The starting design is an antibody Fv that sits across several loops of its target, a secretion system C-terminal sorting domain-containing protein from Bacteroidota.

Target: MLRFGTEIVNFIQNNNIMKQKLLFLFFLISSFVFSQTTHQYPWNMQSTNQTINIEIGDTVVWTWGSGTHNLISTGGVESFDSGYHGTGHVFSHTFNLVGSTTFTCSPHASMYGVVNVTDPLSVNDYNIIQLDVYPNPAFDIVNIKLNTLNEDADLEIYNMLGKVVMKKSYDLNAESLSIDISEFATGVYILKVSNSESTSYKRFIKK

Starting design: VH: DVQLQESGPSLVKPSQTLSLTCSVTGDSITSDDWSWIRKFPGNRLEYMGFVSVDGSGNYNPSLKSRISITRDTSKNQYYLDLNSVTTEDTATYYCANNQLEYWGQGTLVTVSA VL: DIVLTQSPATLSVTPGNSVSLSCRASQSISDHLHWYQQKSHESPRLLIKYASTRESGIPSRFSGSGSGTDFTLSINSVETEDFGMYFCQQSRRMPWTFGGGTKLEIK

This is the structural model for those sequences.
Amino acid sequence: MLRFGTEIVNFIQNNNIMKQKLLFLFFLISSFVFSQTTHQYPWNMQSTNQTINIEIGDTVVWTWGSGTHNLISTGGVESFDSGYHGTGHVFSHTFNLVGSTTFTCSPHASMYGVVNVTDPLSVNDYNIIQLDVYPNPAFDIVNIKLNTLNEDADLEIYNMLGKVVMKKSYDLNAESLSIDISEFATGVYILKVSNSESTSYKRFIKK
Amino acid sequence: DVQLQESGPSLVKPSQTLSLTCSVTGDSITSDDWSWIRKFPGNRLEYMGFVSVDGSGNYNPSLKSRISITRDTSKNQYYLDLNSVTTEDTATYYCANNQLEYWGQGTLVTVSA
Amino acid sequence: DIVLTQSPATLSVTPGNSVSLSCRASQSISDHLHWYQQKSHESPRLLIKYASTRESGIPSRFSGSGSGTDFTLSINSVETEDFGMYFCQQSRRMPWTFGGGTKLEIK
Repeated sequence: MLRFGTEIVNFIQNNNIMKQKLLFLFFLISSFVFSQTTHQYPWNMQSTNQTINIEIGDTVVWTWGSGTHNLISTGGVESFDSGYHGTGHVFSHTFNLVGSTTFTCSPHASMYGVVNVTDPLSVNDYNIIQLDVYPNPAFDIVNIKLNTLNEDADLEIYNMLGKVVMKKSYDLNAESLSIDISEFATGVYILKVSNSESTSYKRFIKK
Repeated sequence: DVQLQESGPSLVKPSQTLSLTCSVTGDSITSDDWSWIRKFPGNRLEYMGFVSVDGSGNYNPSLKSRISITRDTSKNQYYLDLNSVTTEDTATYYCANNQLEYWGQGTLVTVSA
Repeated sequence: DIVLTQSPATLSVTPGNSVSLSCRASQSISDHLHWYQQKSHESPRLLIKYASTRESGIPSRFSGSGSGTDFTLSINSVETEDFGMYFCQQSRRMPWTFGGGTKLEIK
């Protein structure tokens, strides 16, 4: 009935784990804040279709040219309003949400723009190998189509036993690739295409 | 300090052009936008438009192509021209700075045959 | 155009009492709402800018509040020099527009 010592040890251990988790969280927060960048833009009667592309956590700083202007968000993921100010005013906003925010000067229809915020840690669809194999089923030839890549890729074909039956390098200068499979036994095959960053698989049937 | 004063005729005939001058002292008209506002009988206020810092005119769509707001930087003056007036354009006309902080005293313009 | 609806149209008050004037916008204007006073034979006078910021030289008995579509001008302990017309004005979208006004008169 006396589990009192176990509960004390568990409390002490949980307290130490909490301190370690809190320290790790502070480390992560510090690393995140370290990557911020500030972007400078004018805000004047020539600020037409001002297109600003930044990363999450970045700050945009606008500096007023001549005249009286406001800078107010008109749609999108963030909200801000500078109020009306004269020449030389400085307004800044730190963007913490992925997406777009449009903005304008209310009395000056020619003054408008958009801030597009991306997160470089979550975007890698440009590096994904998009692989297609046709015809499927195939008889004597299988055609391989890849998206545009930024490096050479390795092609391997496996049979159902996991044995590699073909290896080939895909050259960035090649437009398409056809593989002679007339000597392959009838069955199911797996095509693997890989580079330094990603791997894709496609199954095809040889008849 | 900034002062604005309207001047022009107090009586205009229908179909003519109403022309007013705003004289600005205490600030340069080239550094900001400058507005015209009118107040109808019955206390309805209408923002008419402004001349922008770049010299371009910007107008309330309700006035369509009848309105022109221009400036003469050498005289530190800006102007209202309202074409093809009718009796419905009878109002007290005010000039004002961009933020409507400083107003002229207003000038009553009557449109009557 | 953004319509500003002021109420009441007329407000009678004994000096020393407090009053509130209403302005309602037909769509959100954030805090881009300004209040003006116009006495007989005078030009409009800016009282409150951006819903709640008192203009320099305006007595502290005037205050403004609100955001979005509903705005209030409050006058604590009304004085005889306060009677006249009160207008709200929005600067969120061109054309800028004014409310129809509230007449404050001494009871």

None of these binders was made or tested; all structures and binding effects are predictions. Numbering is sequential along each chain, and binder residues are marked heavy or light.

Heavy D32, N98 and Q99 gather around target T68, while heavy D33 and F50 meet target H108. Light Y50 and S91 hold target Y84, and light H32 hydrogen-bonds to target D81. Each variant is built on the template, the best design so far.

Heavy D33->N/D54->I replaces an aspartate that hydrogen-bonds to target H108 and another that grazes target M45. Following these substitutions, the target is predicted to be bound far worse than by the template. No reliable pose emerges. Losing one or both negative charges may be responsible, and the template stays.

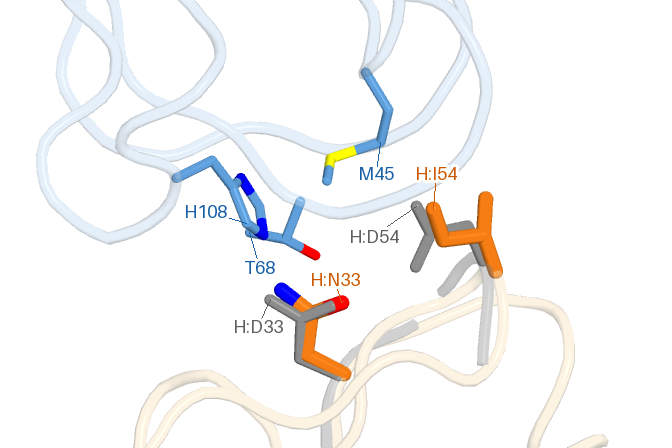
Heavy D33->N/D54->I laid onto the template's pose near target M45, T68 and H108, with old side chains gray, new ones orange and target residues blue. Throughout, dashed lines are the polar contacts of just the one model drawn; the description keeps to bonds found in a majority of the models.

In heavy S31->F/N58->H with light S91->N, the original heavy S31 brushes target G67, heavy N58 has no steady partner, and light S91 lies against target Y84. The sequence containing all three is predicted to bind more tightly and becomes the template. Heavy F31 forms a backbone-to-backbone hydrogen bond with target G67, light N91 keeps the serine's contacts, and heavy N98 gains a hydrogen bond to target T68. Firmer anchoring of that loop may explain the gain, though no single substitution can be credited.

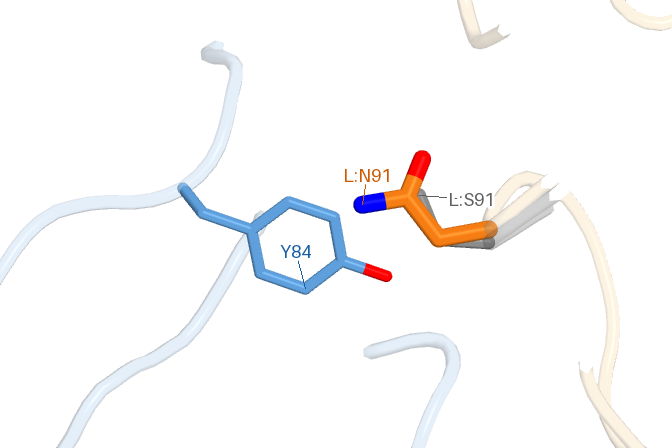
Light S91->N beside target Y84.

Heavy N98->F/Q99->L with light N91->H alters the polar residues around target T68 and Y84. The computed affinity of this variant, set against the template, comes out far behind. It has no dependable pose. Rings in place of two small amides could crowd the interface and remove hydrogen bonds.

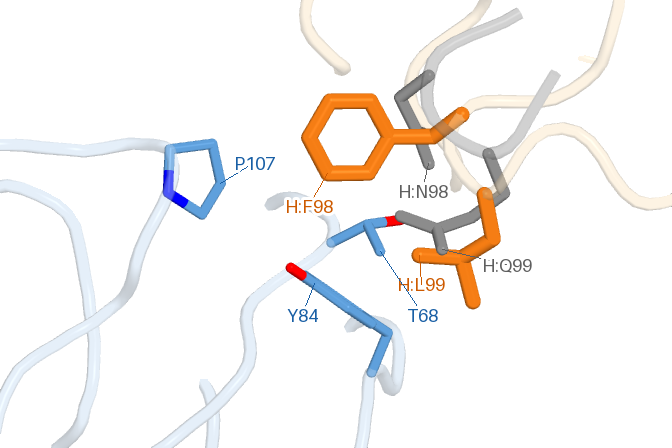
Heavy N98->F/Q99->L near target T68, Y84 and P107.

Heavy F31->H with light R92->Y changes the residues touching target G67 and I72, respectively. Grafting the pair onto the template leaves its modelled grip about unchanged, and neither is kept. Both contacts survive, although heavy N98 loses its bond to target T68. Heavy position 31 bonds through its backbone, which probably explains its tolerance.

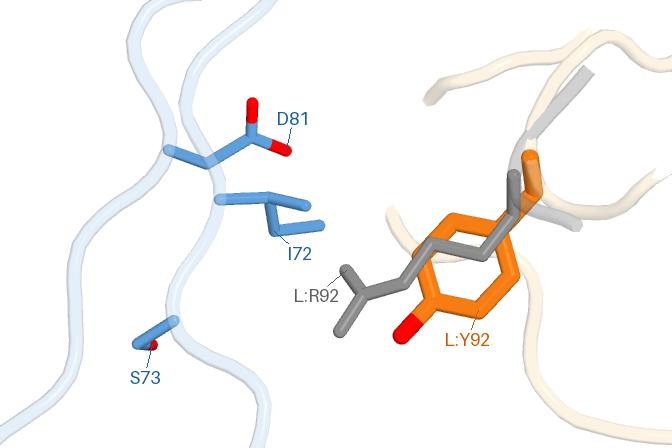
Light R92->Y near target I72, S73 and D81.

Heavy D33->E/V53->A/N98->G replaces, in turn, the partners of target H108, of target M45, S66 and G67, and of target T68. By prediction, this is likely a setback. The Fv lands elsewhere, with heavy E33 hydrogen-bonding to target S200 and the two shortened residues making no steady contact. Disturbing three anchors at once plausibly costs the original site.

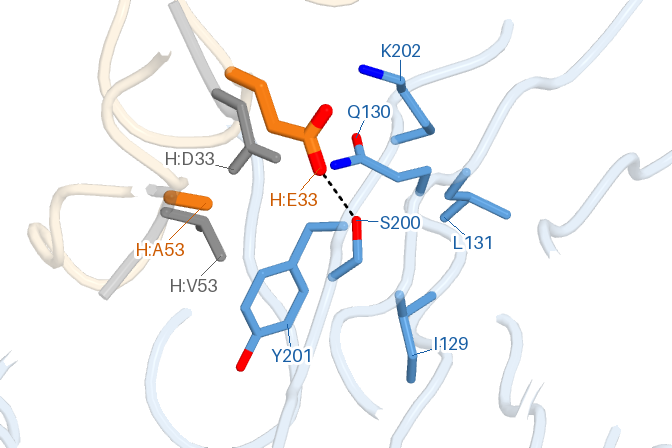
Heavy D33->E/V53->A, with the template laid onto the variant's pose, near target I129 to L131 and S200 to K202.

Heavy F31->I/F50->L/N98->D takes in the backbone link to target G67, a ring resting on target P107 and H108, and a hydrogen bond to target T68. Following these substitutions, the target is expected to be bound about as well as by the template, which stays. In a shifted pose, heavy I31 adds a backbone bond to target S66, heavy D98 still bonds to target T68, and heavy L50 loses steady contact. Gains and losses appear to cancel.

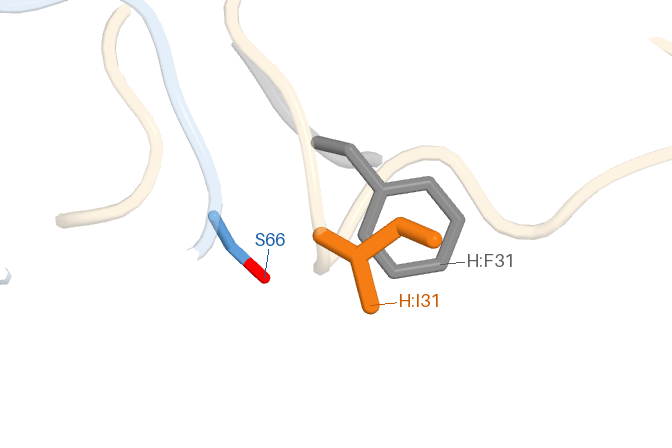
Heavy F31->I beside target S66.

Light H32->N alone removes the histidine that hydrogen-bonds to target D81. The sequence containing it is predicted to bind more tightly and is carried forward. The pose shifts, and light N32 bonds to the backbone of target Y84. Heavy H58 now reaches target P107 and light Y50 rests on target H85, while heavy D32 releases target T68. The compact amide seems to let the Fv settle better against this stretch of backbone.

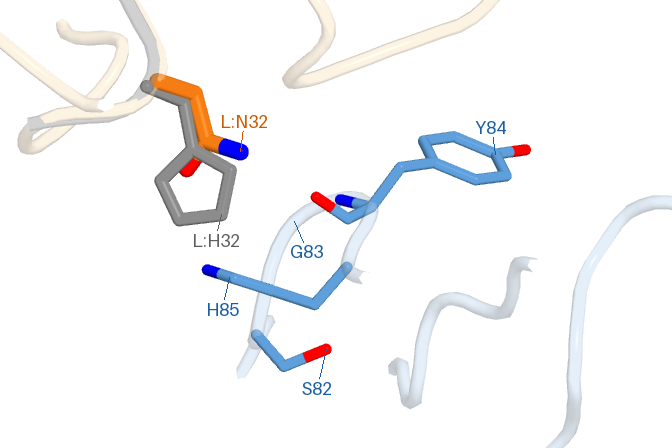
Light H32->N, with the template laid onto the variant's pose, near target S82, G83, Y84 and H85.

Light N32->Y/R92->Y replaces that asparagine at target Y84 and an arginine now salt-bridged to target D81. The variant's predicted affinity comes out far behind the template's, with no convincing pose. Tyrosine at light 92 was tolerated earlier, which points toward bulk at light 32, but the pose has since moved and the lost positive charge may matter too.

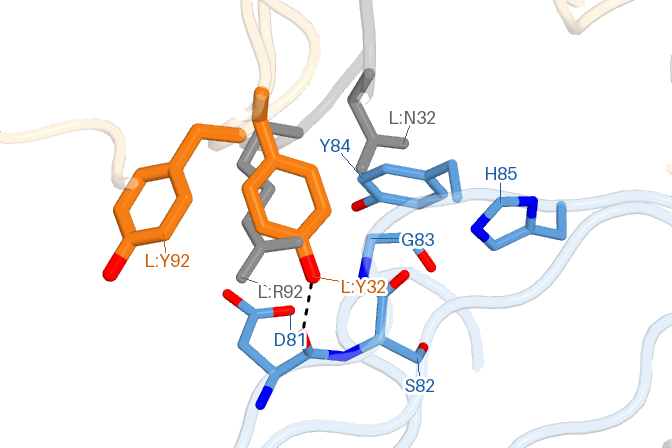
Light N32->Y/R92->Y along target D81 to H85.

Heavy Q99->L with light R92->K exchanges a glutamine that only skims target T68, H85 and G86, and the arginine paired with target D81. Grafting both onto the template improves its computed grip, and both are kept. Heavy L99 nestles against target H85, while light K92 keeps a bond to the backbone of target D81 without the salt bridge. Heavy D33 loses its bond to target H108. The leucine's nonpolar packing may outweigh these losses, but its effect is not isolated.

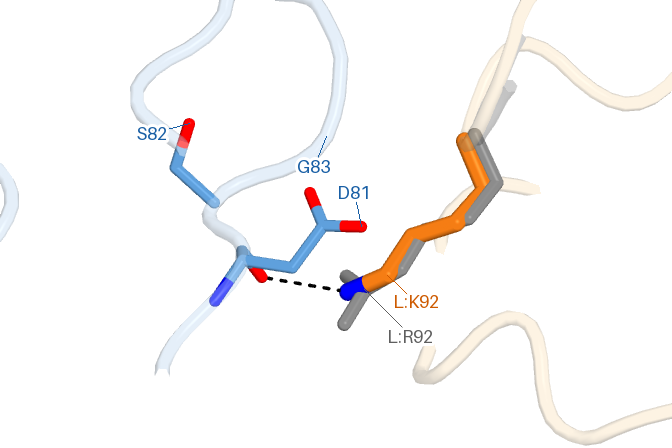
Light R92->K near target D81, S82 and G83.

In heavy D33->N/S52->T, the outgoing aspartate bonds to the backbone of target T68 and the serine to target H108. This is likely a large setback for predicted binding. No trustworthy pose remains, so contacts cannot explain it, although the aspartate's charge is again a suspect.

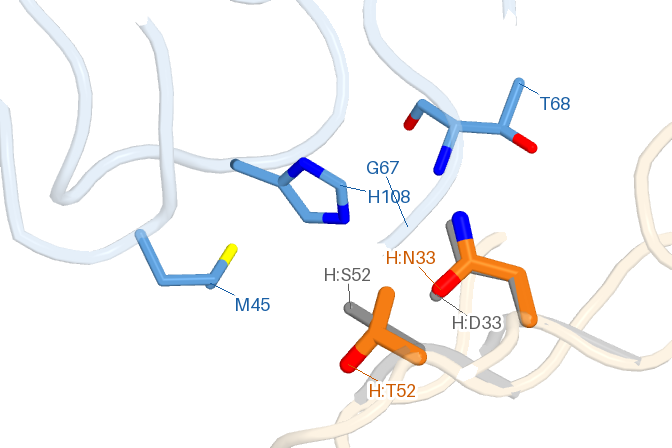
Heavy D33->N/S52->T laid onto the template's pose near target M45, G67, T68 and H108.

Heavy D33->V/L99->P with light Y50->M replaces the same aspartate at target T68, the leucine on target H85, and a tyrosine touching target Y84 and H85. Following these substitutions, the target is predicted to be bound far worse. The Fv cannot be placed with confidence. Two hydrogen-bonding side chains are gone and proline may distort its loop, so any of the three could contribute.

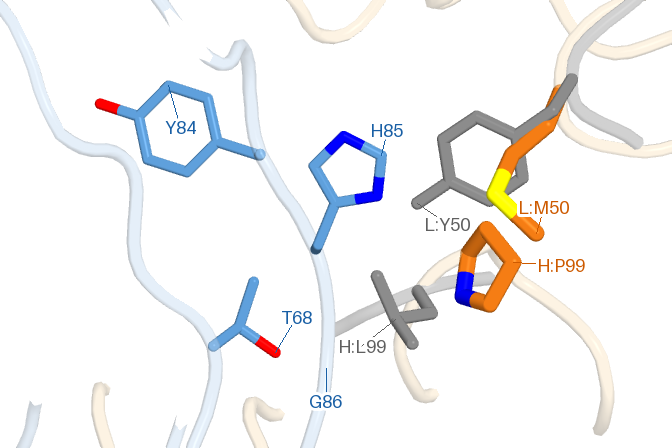
Light Y50->M and heavy L99->P laid onto the template's pose near target T68, Y84, H85 and G86.

Heavy S52->T alone adds a methyl group to the serine bonded to target H108. This sequence is predicted to bind with essentially unchanged tightness and is not kept. Heavy T52 leans on target H108, and heavy D33 takes over the hydrogen bond. This even trade suggests that heavy D33->N drove the loss when the two were combined.

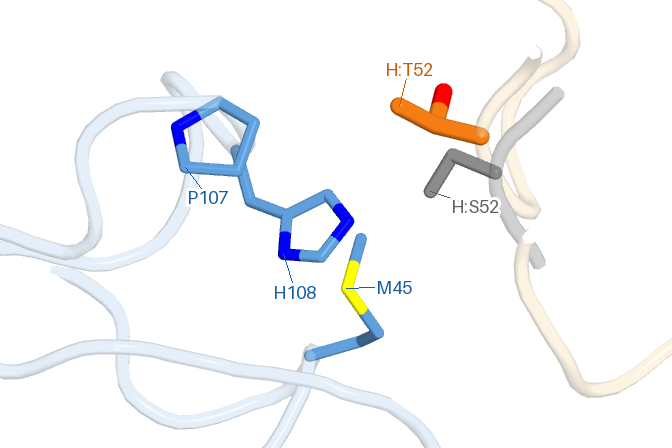
Heavy S52->T near target M45, P107 and H108.

Heavy L99->H with light N32->H replaces the leucine on target H85 and an asparagine now only loosely touching target S82 to H85. The variant's computed affinity comes out far behind. Yet both histidines pack against target H85, and they bond to the backbones of target G86 and S82, respectively. These contacts do not explain the loss; burying polar rings around another histidine may be costly.

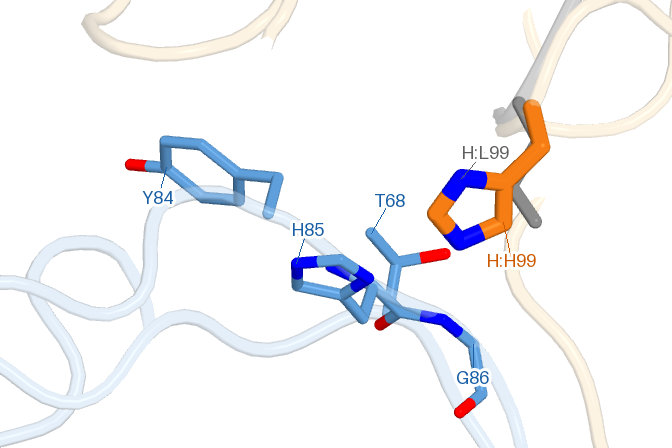
Heavy L99->H near target T68, Y84, H85 and G86.

Heavy S52->T with light W96->F changes the serine at target H108 and a tryptophan spanning target T68 and Y84. Grafting them onto the template improves its predicted grip, and both are kept. Light F96 packs only against target Y84, heavy T52 rests on target H108, and heavy D32 and D33 regain bonds to target T68 and H108, respectively. Since the threonine alone was neutral, the smaller ring probably supplies the gain, alone or in concert with it, perhaps by making room around target T68.

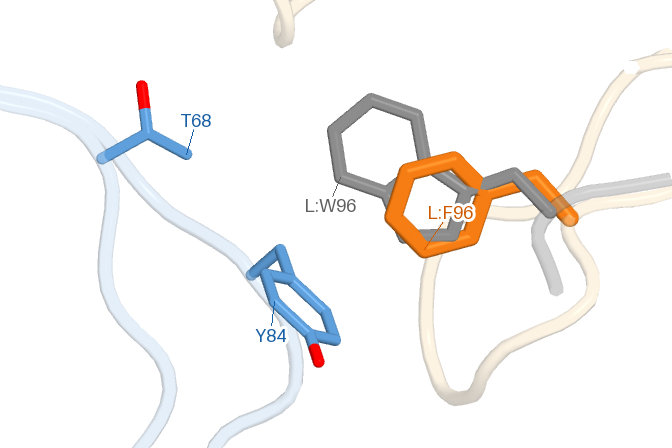
Light W96->F beside target T68 and Y84.

This last variant is the best overall and is predicted to bind far better than the start, with a confidently modelled interface. It carries heavy S31->F/S52->T/N58->H/Q99->L and light H32->N/S91->N/R92->K/W96->F.

Final design: VH: DVQLQESGPSLVKPSQTLSLTCSVTGDSITFDDWSWIRKFPGNRLEYMGFVTVDGSGHYNPSLKSRISITRDTSKNQYYLDLNSVTTEDTATYYCANNLLEYWGQGTLVTVSA VL: DIVLTQSPATLSVTPGNSVSLSCRASQSISDNLHWYQQKSHESPRLLIKYASTRESGIPSRFSGSGSGTDFTLSINSVETEDFGMYFCQQNKRMPFTFGGGTKLEIK

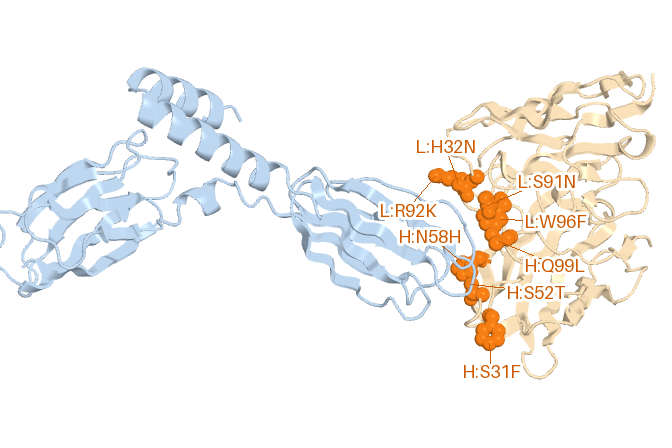
The final complex, with the target pale blue, the binder pale orange and side chains that differ from the start as orange spheres.

The predictions favor a binder that hydrogen-bonds to this target's exposed loop backbone and packs its rings without crowding. Around target T68 and H108, that means aspartates at heavy 32 and 33 and small polar residues at heavy 52 and 98, with heavy H58 reaching target P107. Target Y84 and H85 are best served by asparagines at light 32 and 91, tyrosine at light 50, phenylalanine at light 96 and leucine at heavy 99. Basic residues at light 92 and 93 complement target D81, while heavy 31 accepts varied side chains.

The predictions disfavor rings at light 32. Every variant that replaces heavy D33, puts phenylalanine or glycine at heavy 98, or puts proline or histidine at heavy 99 also fares worse, though always alongside other substitutions.